Nanobody changes at the surface of a bacterial cupin protein

The target is a bacterial (S)-ureidoglycine aminohydrolase cupin domain-containing protein: MPSMYHQPPTAVTGPLEPRGQREGADSGDPQIAWTAFDSSDDVKVGVWEAAAGGWPIVNRENTETCYIISGRATITDDETGEKNEISAGHVVTFPKGWSGRWDVTETIRKVYCIAVPATDG

The starting binder is a nanobody: EVQLVESGGGLVQAGGSLRLSCAASGFTYDDGDSYWYRQAPGKQRVVVASISFTGRTKYSNSVKGRFTISRDNAKNTVYLQMNSLKPEDTAVYYCARDEFTPDYITRHWGQGTQVTVSS

Structure prediction before any mutation:
């Protein structure tokens, strides 16, 4: 049966794998990086980082809960128009189907946990 | 454009072996898991084997010990080695692979390859 998964603190605070410019960015030139961790079949876990810039999210395919390690962004909710600032210490959930935008003002880093879709692809 | 292309299917006698291949192209990142599914006539499509982006493998009870999933990262190809084939293994076999970013996970499918096991 499966064992627990774990990562040392240095995997969270240290360098991440560069991934280039965030696709779909409409302001700034936000470079992104992430390192995915081994995890269960039900969720994907890793650490992600983005430099300042902005982009929309349209009809997010999977629920994500994340913990903000550092940095700052404004999240705009398209349905309500509400703007929320997120920064270190925030726990944030983006539900499946969510639309809105990220506007990163200070390089932001998060631990993410993303629900994997069922086999109804 | 993301593309998965299966090959290696065919007609084989019971007890025989086949190796299926799934060549992937167009994926920007290599963080997605890969799967083999099969769909027997009149049945639902079901997963028979999976391999995670780190190499962890899983098998359904019906194929465990007979089938082996593997991956060649240099060729961006996933394989299914099928040994000790039975008539019950007759199905269209589909490969699938997740397109993964921390923004989304989308499962992509190949076109399928027919495997027919004669008694």
């Amino acid at each position: 049966m499966p064992s627990m998964y774990h990562q040392p603190p240095t995997a969270v605070t240290g360098p991440l794998e560069p991934r280039g410019q965030r696709e779909g960015a409409d302001s700034g030139d936000p470079q992104i990086a992430w390192t995915a961790f081994d995890s269960s079949d039900d969720v994907k876990v890793g650490v992600w980082e983005a430099a300042a810039g902005g982009w929309p999210i349209v009809n997010r395919e999977n629920t994500e809960t994340c913990y903000i390690i550092s940095g700052r962004a404004t999240i705009t909710d398209d349905e309500t128009g509400e703007k929320n600032e997120i920064s270190a210490g925030h726990v944030v959930t983006f539900p499946k189907g969510w639309s809105g935008r990220w506007d990163v003002t200070e390089t932001i880093r998060k631990v993410y946990c993303i629900a994997v879709p069922a086999t109804d692809g | 454009e993301v593309q998965l292309v299966e090959s290696g299917g065919g007609l084989v006698q019971a007890g025989g072996s086949l190796r299926l291949s799934c060549a992937a192209s167009g994926f920007t990142y290599d963080d997605g898991d890969s799967y083999w599914y099969r769909q027997a006539p009149g049945k639902q499509r079901v997963v028979v084997a999976s391999i995670s982006f780190t190499g962890r493998t899983k098998y359904s009870n019906s194929v465990k010990g007979r089938f082996t999933i593997s991956r060649d990262n240099a060729k961006n190809t996933v394989y299914l080695q099928m040994n000790s084939l039975k008539p019950e293994d007759t199905a269209v076999y589909y490969c699938a692979r997740d397109e993964f970013t921390p923004d989304y996970i989308t499962r992509h499918w190949g076109q399928g390859t027919q495997v027919t096991v004669s008694s």

Numbering runs sequentially along each chain, without an antibody scheme. Every structure and outcome here is computed by prediction rather than measured.

The target's site combines hydrophobic strand residues (W34, W48, Y112, I114) with basic side chains (R19, R22, K44, R60) and acidic loop residues (D38, D41, E61). Each candidate is made from and compared with the baseline, the best design so far.

Does D to W at position 33, with K to Y at 58, leave the target bound more firmly? No, less firmly, the prediction says. These CDR1 and CDR2 changes remove salt bridges to the target's K44 and D41, which neutral rings cannot replace. No reliable pose emerges to show which matters more.

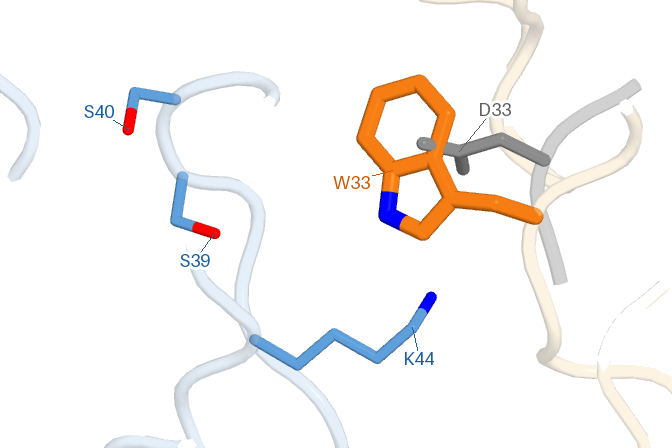
D to W at position 33 near target S39, S40 and K44, with the old side chain gray, the new orange and target residues blue. In every panel, a dashed line is a polar contact in that particular model; the discussion ignores those that don't recur across predictions.

Does D to E at position 31, with R to G at 107, outperform the baseline? No, it is predicted to underperform badly. Binder D31 pairs with target R19 and rests against A36, while R107 in CDR3 grazes the target's V116 loop. The longer acid or the flexible glycine could be responsible, but the new pose is uncertain.

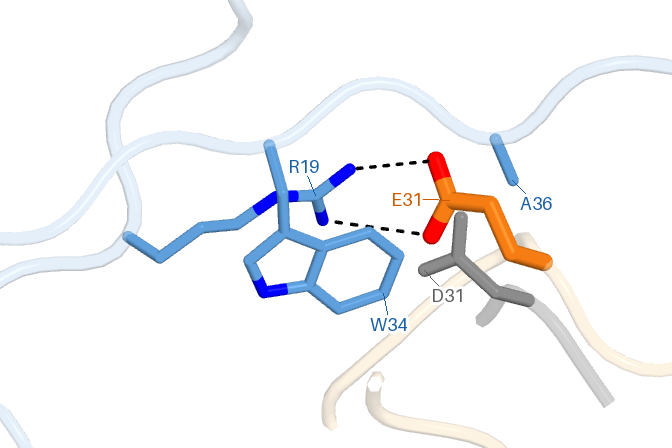
D to E at position 31, with target R19, W34 and A36.

What does D to S at position 33, with S to D at 52, do to the complex? It weakens the modelled binding. Serine gives up the charge facing target K44, and the new CDR2 aspartate may repel target D38. Without a dependable pose, both explanations are tentative.

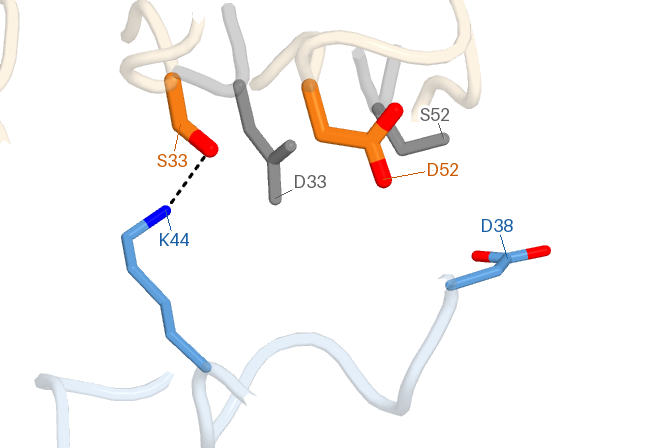
D to S at position 33 and S to D at 52, with target D38 and K44.

Would F to A at position 100, with T to Y at 106, raise or lower binding? Neither; it is expected to stay about level. CDR3 loses ring packing against target K44 and Y112 and a hydrogen bond to E61, and both replacements make only glancing contact. The lost interactions appear dispensable here.

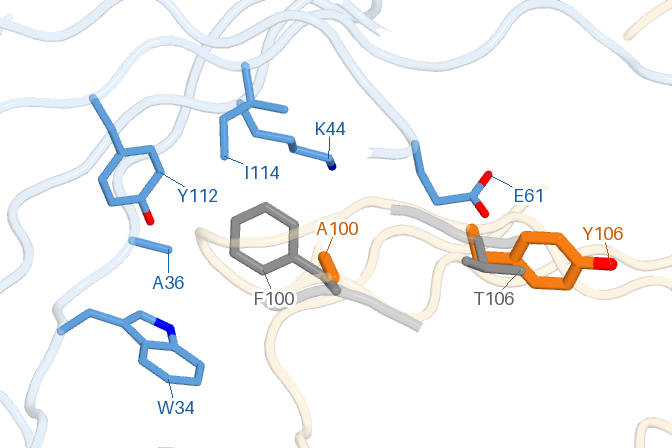
F to A at position 100 and T to Y at 106, with target W34, K44, E61 and Y112.

With T to S at position 106 alone, would the binder hold on more firmly? No, about as firmly in the prediction. The hydrogen bond to target E61 goes, as do binder R56's hydrogen bond to target Y5 and its packing against D38, apparently at little cost.

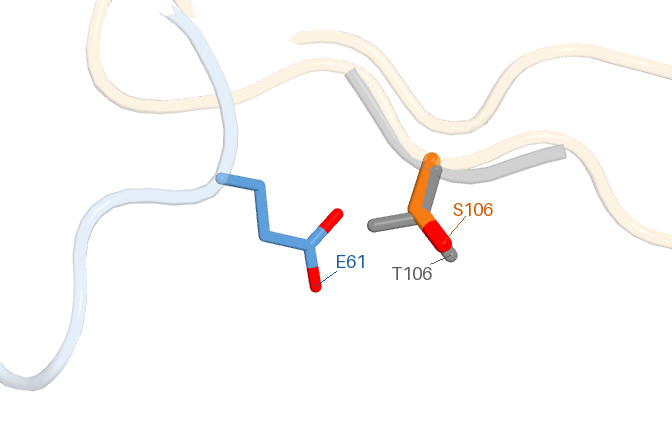
T to S at position 106, with target E61.

Does S to T at position 52, with R to G at 107, lose or gain affinity? It loses a great deal of predicted affinity and yields no trustworthy pose. Both original residues only brush the target, so contacts do not explain this. Glycine at 107 features in two large losses, making it the likelier cause.

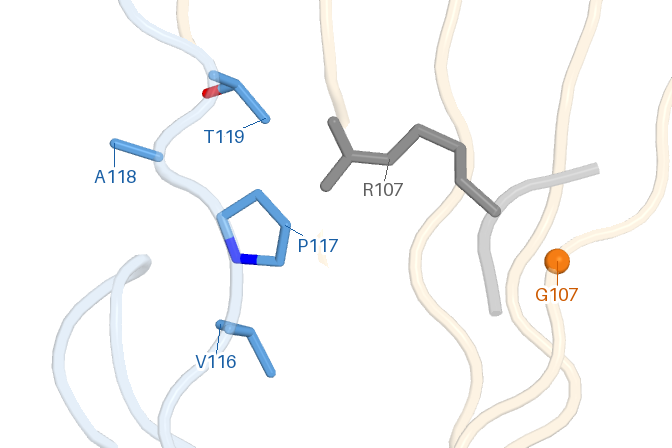
R to G at position 107, with target V116, P117, A118 and T119.

Does K to R at position 58 leave the target bound more firmly? Yes, far more firmly by prediction, and this becomes the baseline. Arginine keeps the salt bridge to target D41, but the pose shifts. Binder Y35 now lies against target D41 and hydrogen-bonds to K44, and framework Y37 meets target A118, while CDR3 gives up some packing. Arginine's broader charged group may favor this new seating.

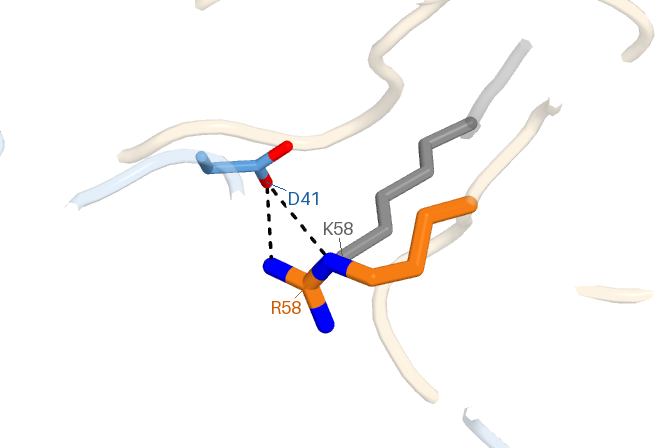
K to R at position 58, with target D41.

Does R to A at position 107 outperform this baseline? No, its computed binding falls far short, with no settled pose. In the shifted baseline, the arginine hydrogen-bonds to the backbone of target D41 and lies against V116. Those contacts, beyond alanine's reach, seem to outweigh any repulsion from nearby target K44.

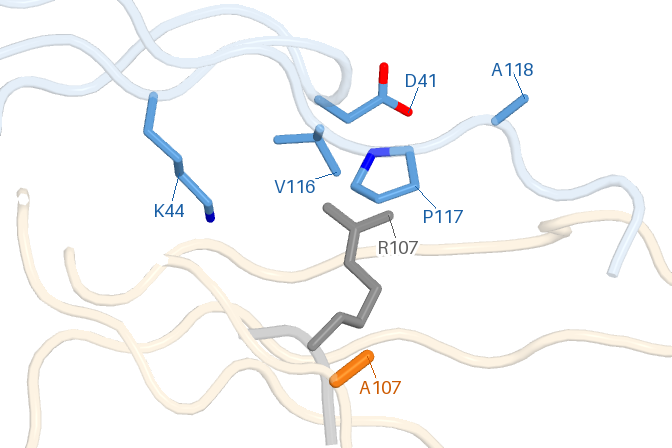
R to A at position 107, with target D41, K44 and V116.

What does S to F at position 50, with D to M at 103, do to the complex? It greatly weakens predicted binding. In CDR2, a hydrogen bond to target D41 becomes simple packing. In CDR3, methionine keeps contact with target I57 and R60 but loses the salt bridge to R22. Both put nonpolar groups against charges, so either could be costly.

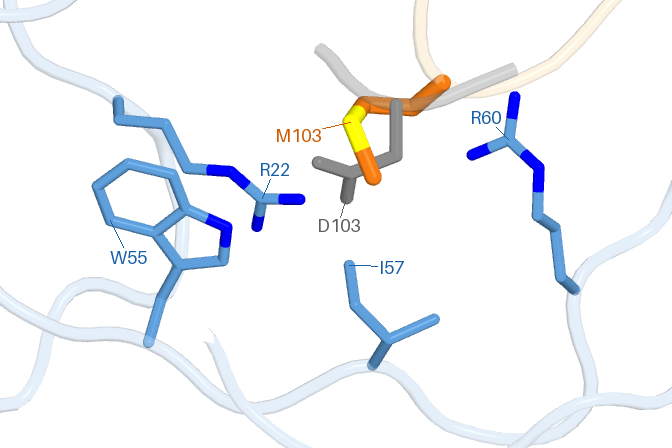
D to M at position 103, with target R22, W55, I57 and R60.

Would F to M at position 100, with I to L at 105, raise or lower binding? It is expected to lower it sharply. Methionine keeps target Y112 and reaches I114 but leaves W34 and W48. Leucine exchanges target I114 and V116 for P117. Both remain hydrophobic, suggesting that shape matters, though neither change is isolated.

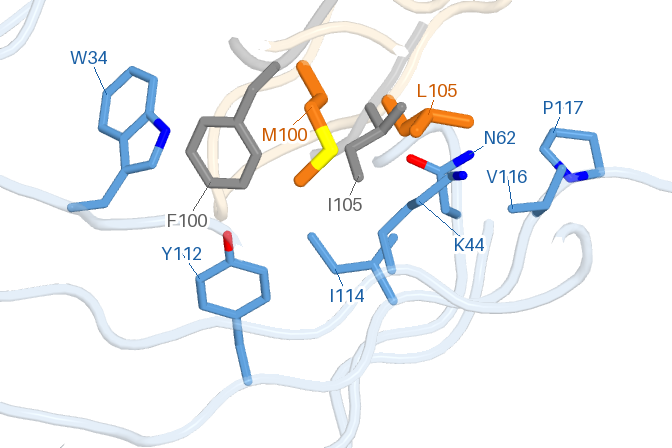
F to M at position 100 and I to L at 105, with target W34, Y112, I114, V116 and P117.

With T to S at position 54 and Y to D at 104, would the binder hold on more firmly? Yes, according to the prediction, and both changes join the baseline. Serine preserves the hydrogen bond to target D38. Where tyrosine leaned on target R60 and E61, aspartate forms a salt bridge with R60 and hydrogen bonds to N62 and the backbone of E61 and N62. That network plausibly helps, although serine may contribute.

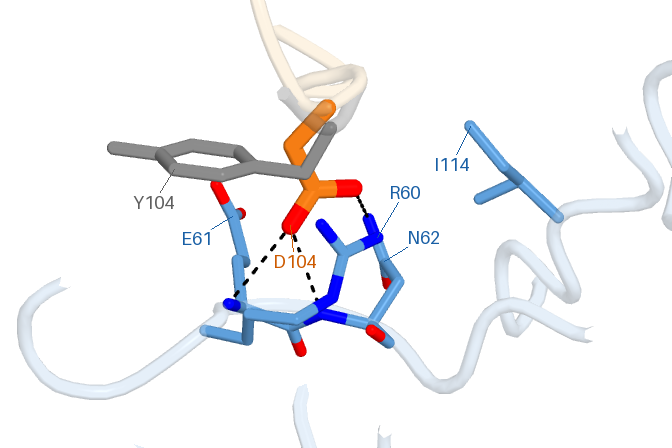
Y to D at position 104, with target R60, E61, N62 and I114.

Does D to S at position 33, on its own, lose or gain affinity? Predicted affinity drops steeply, and no reliable pose is found. A short, neutral serine cannot replace the salt bridge to target K44, which suggests that this charge pair anchors CDR1.

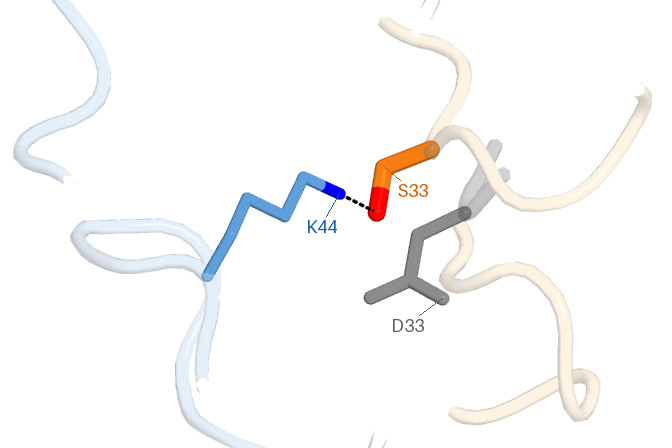
D to S at position 33, with target K44.

Does Y to F at position 35, with R to L at 107, leave the target bound more firmly? No, far less firmly as modelled. Phenylalanine lacks the hydroxyl that bonded to target K44, and leucine makes no consistent contact where arginine held D41 and V116. Binder S50 also loses its bond to target D41, so the cost may be spread across this polar cluster.

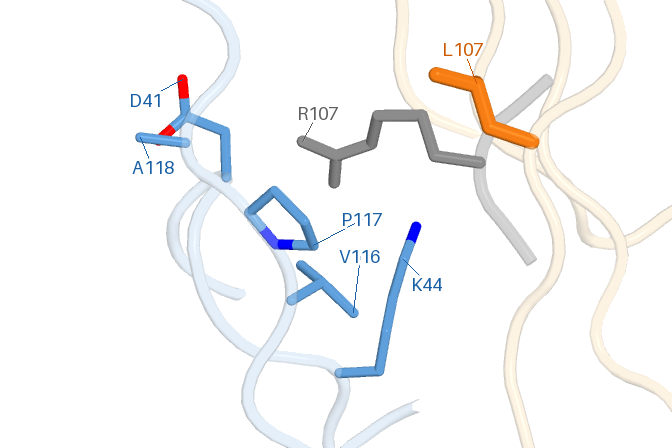
R to L at position 107, with target D41, K44 and V116.

Does Y to K at position 35, with D to T at 104, outperform the baseline? No, its predicted binding is much poorer. Lysine loses tyrosine's hold on target D41 and K44, perhaps repelled by the latter. Threonine only skims the target's R60 to N62 loop, and binder S50 and S52 lose hydrogen bonds too. Either change could account for the drop.

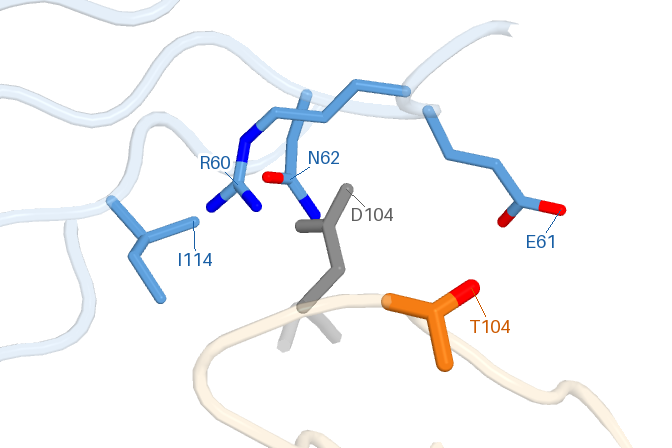
D to T at position 104, with target R60, E61, N62 and I114.

What does Y to E at position 29, with D to L at 104, do to the complex? It weakens computed binding severely. Glutamate in CDR1 gains a salt bridge to target R19 but gives up packing against W34. Leucine cannot reproduce aspartate's bonds to the target's R60 loop, and the new charge pair apparently fails to cover these losses.

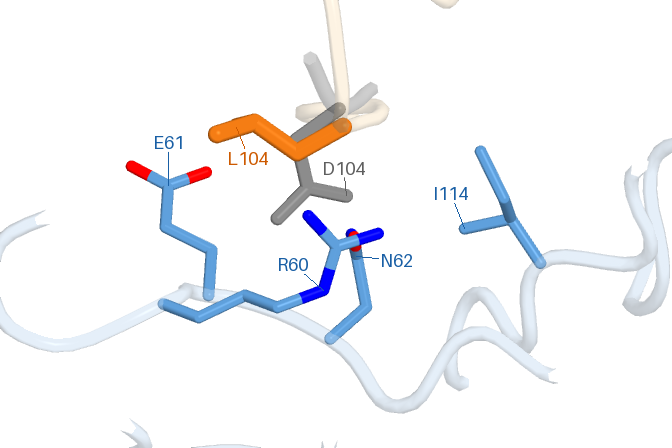
D to L at position 104, with target R60, E61, N62 and I114.

Would F to R at position 100, with P to Y at 102, raise or lower binding? It is expected to raise it, and both changes are kept. Arginine stays against target W34 and trades A36 for Y112. Tyrosine retains proline's contacts with target R22, I32 and W48, adding packing against E23 and a hydrogen bond to the Q21 backbone. Binder Y29 also gains a bond to target R19's backbone. The wider coverage may explain the gain, but neither change can be credited alone.

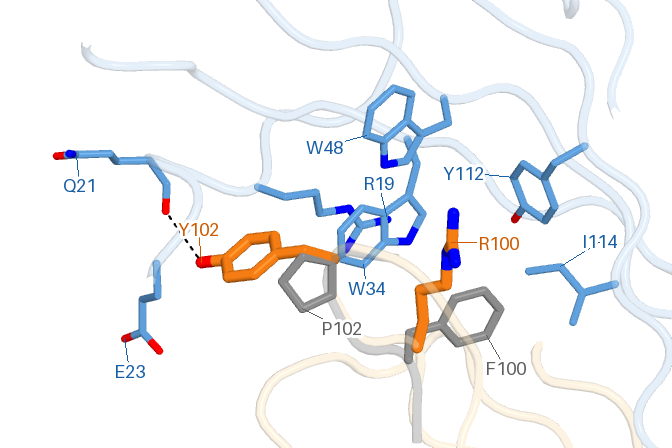
F to R at position 100 and P to Y at 102, with target Q21, E23, W34 and Y112.

The best design overall carries S54, R58, R100, Y102 and D104, and is predicted to bind far better than the start, in a confidently modelled pose: EVQLVESGGGLVQAGGSLRLSCAASGFTYDDGDSYWYRQAPGKQRVVVASISFSGRTRYSNSVKGRFTISRDNAKNTVYLQMNSLKPEDTAVYYCARDERTYDDITRHWGQGTQVTVSS

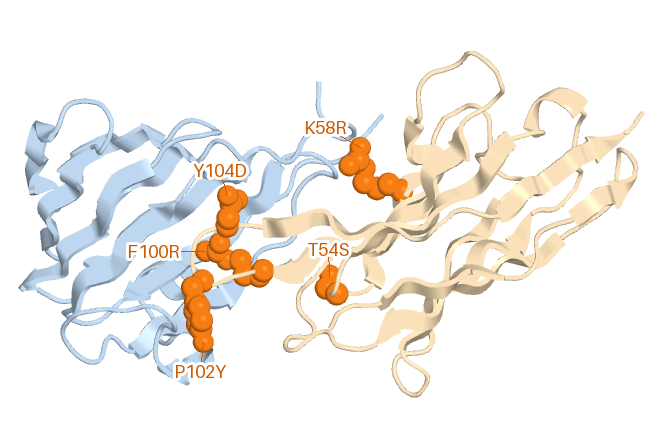
The whole final complex, with the target pale blue, the binder pale orange and side chains that differ from the start as orange spheres.

What does this target want from a binder? The predictions favor matched charges: aspartates at binder positions 31, 33, 103 and 104 facing target R19, K44, R22 and R60 respectively, and arginines at 58 and 107 engaging target D41's side chain and backbone. Single changes support 33, 58 and 107 most directly.

Paired changes suggest keeping hydrogen-bonding hydroxyls at binder Y35 and S50, isoleucine at 105 against target I114 and V116, and large side chains such as the binder's R100 and Y102 together. Positions 54 and 106 accept serine. The predictions argue against neutralizing the paired acids, shortening the arginine at 107, or putting nonpolar side chains where the target's charged residues offer hydrogen bonds and salt bridges.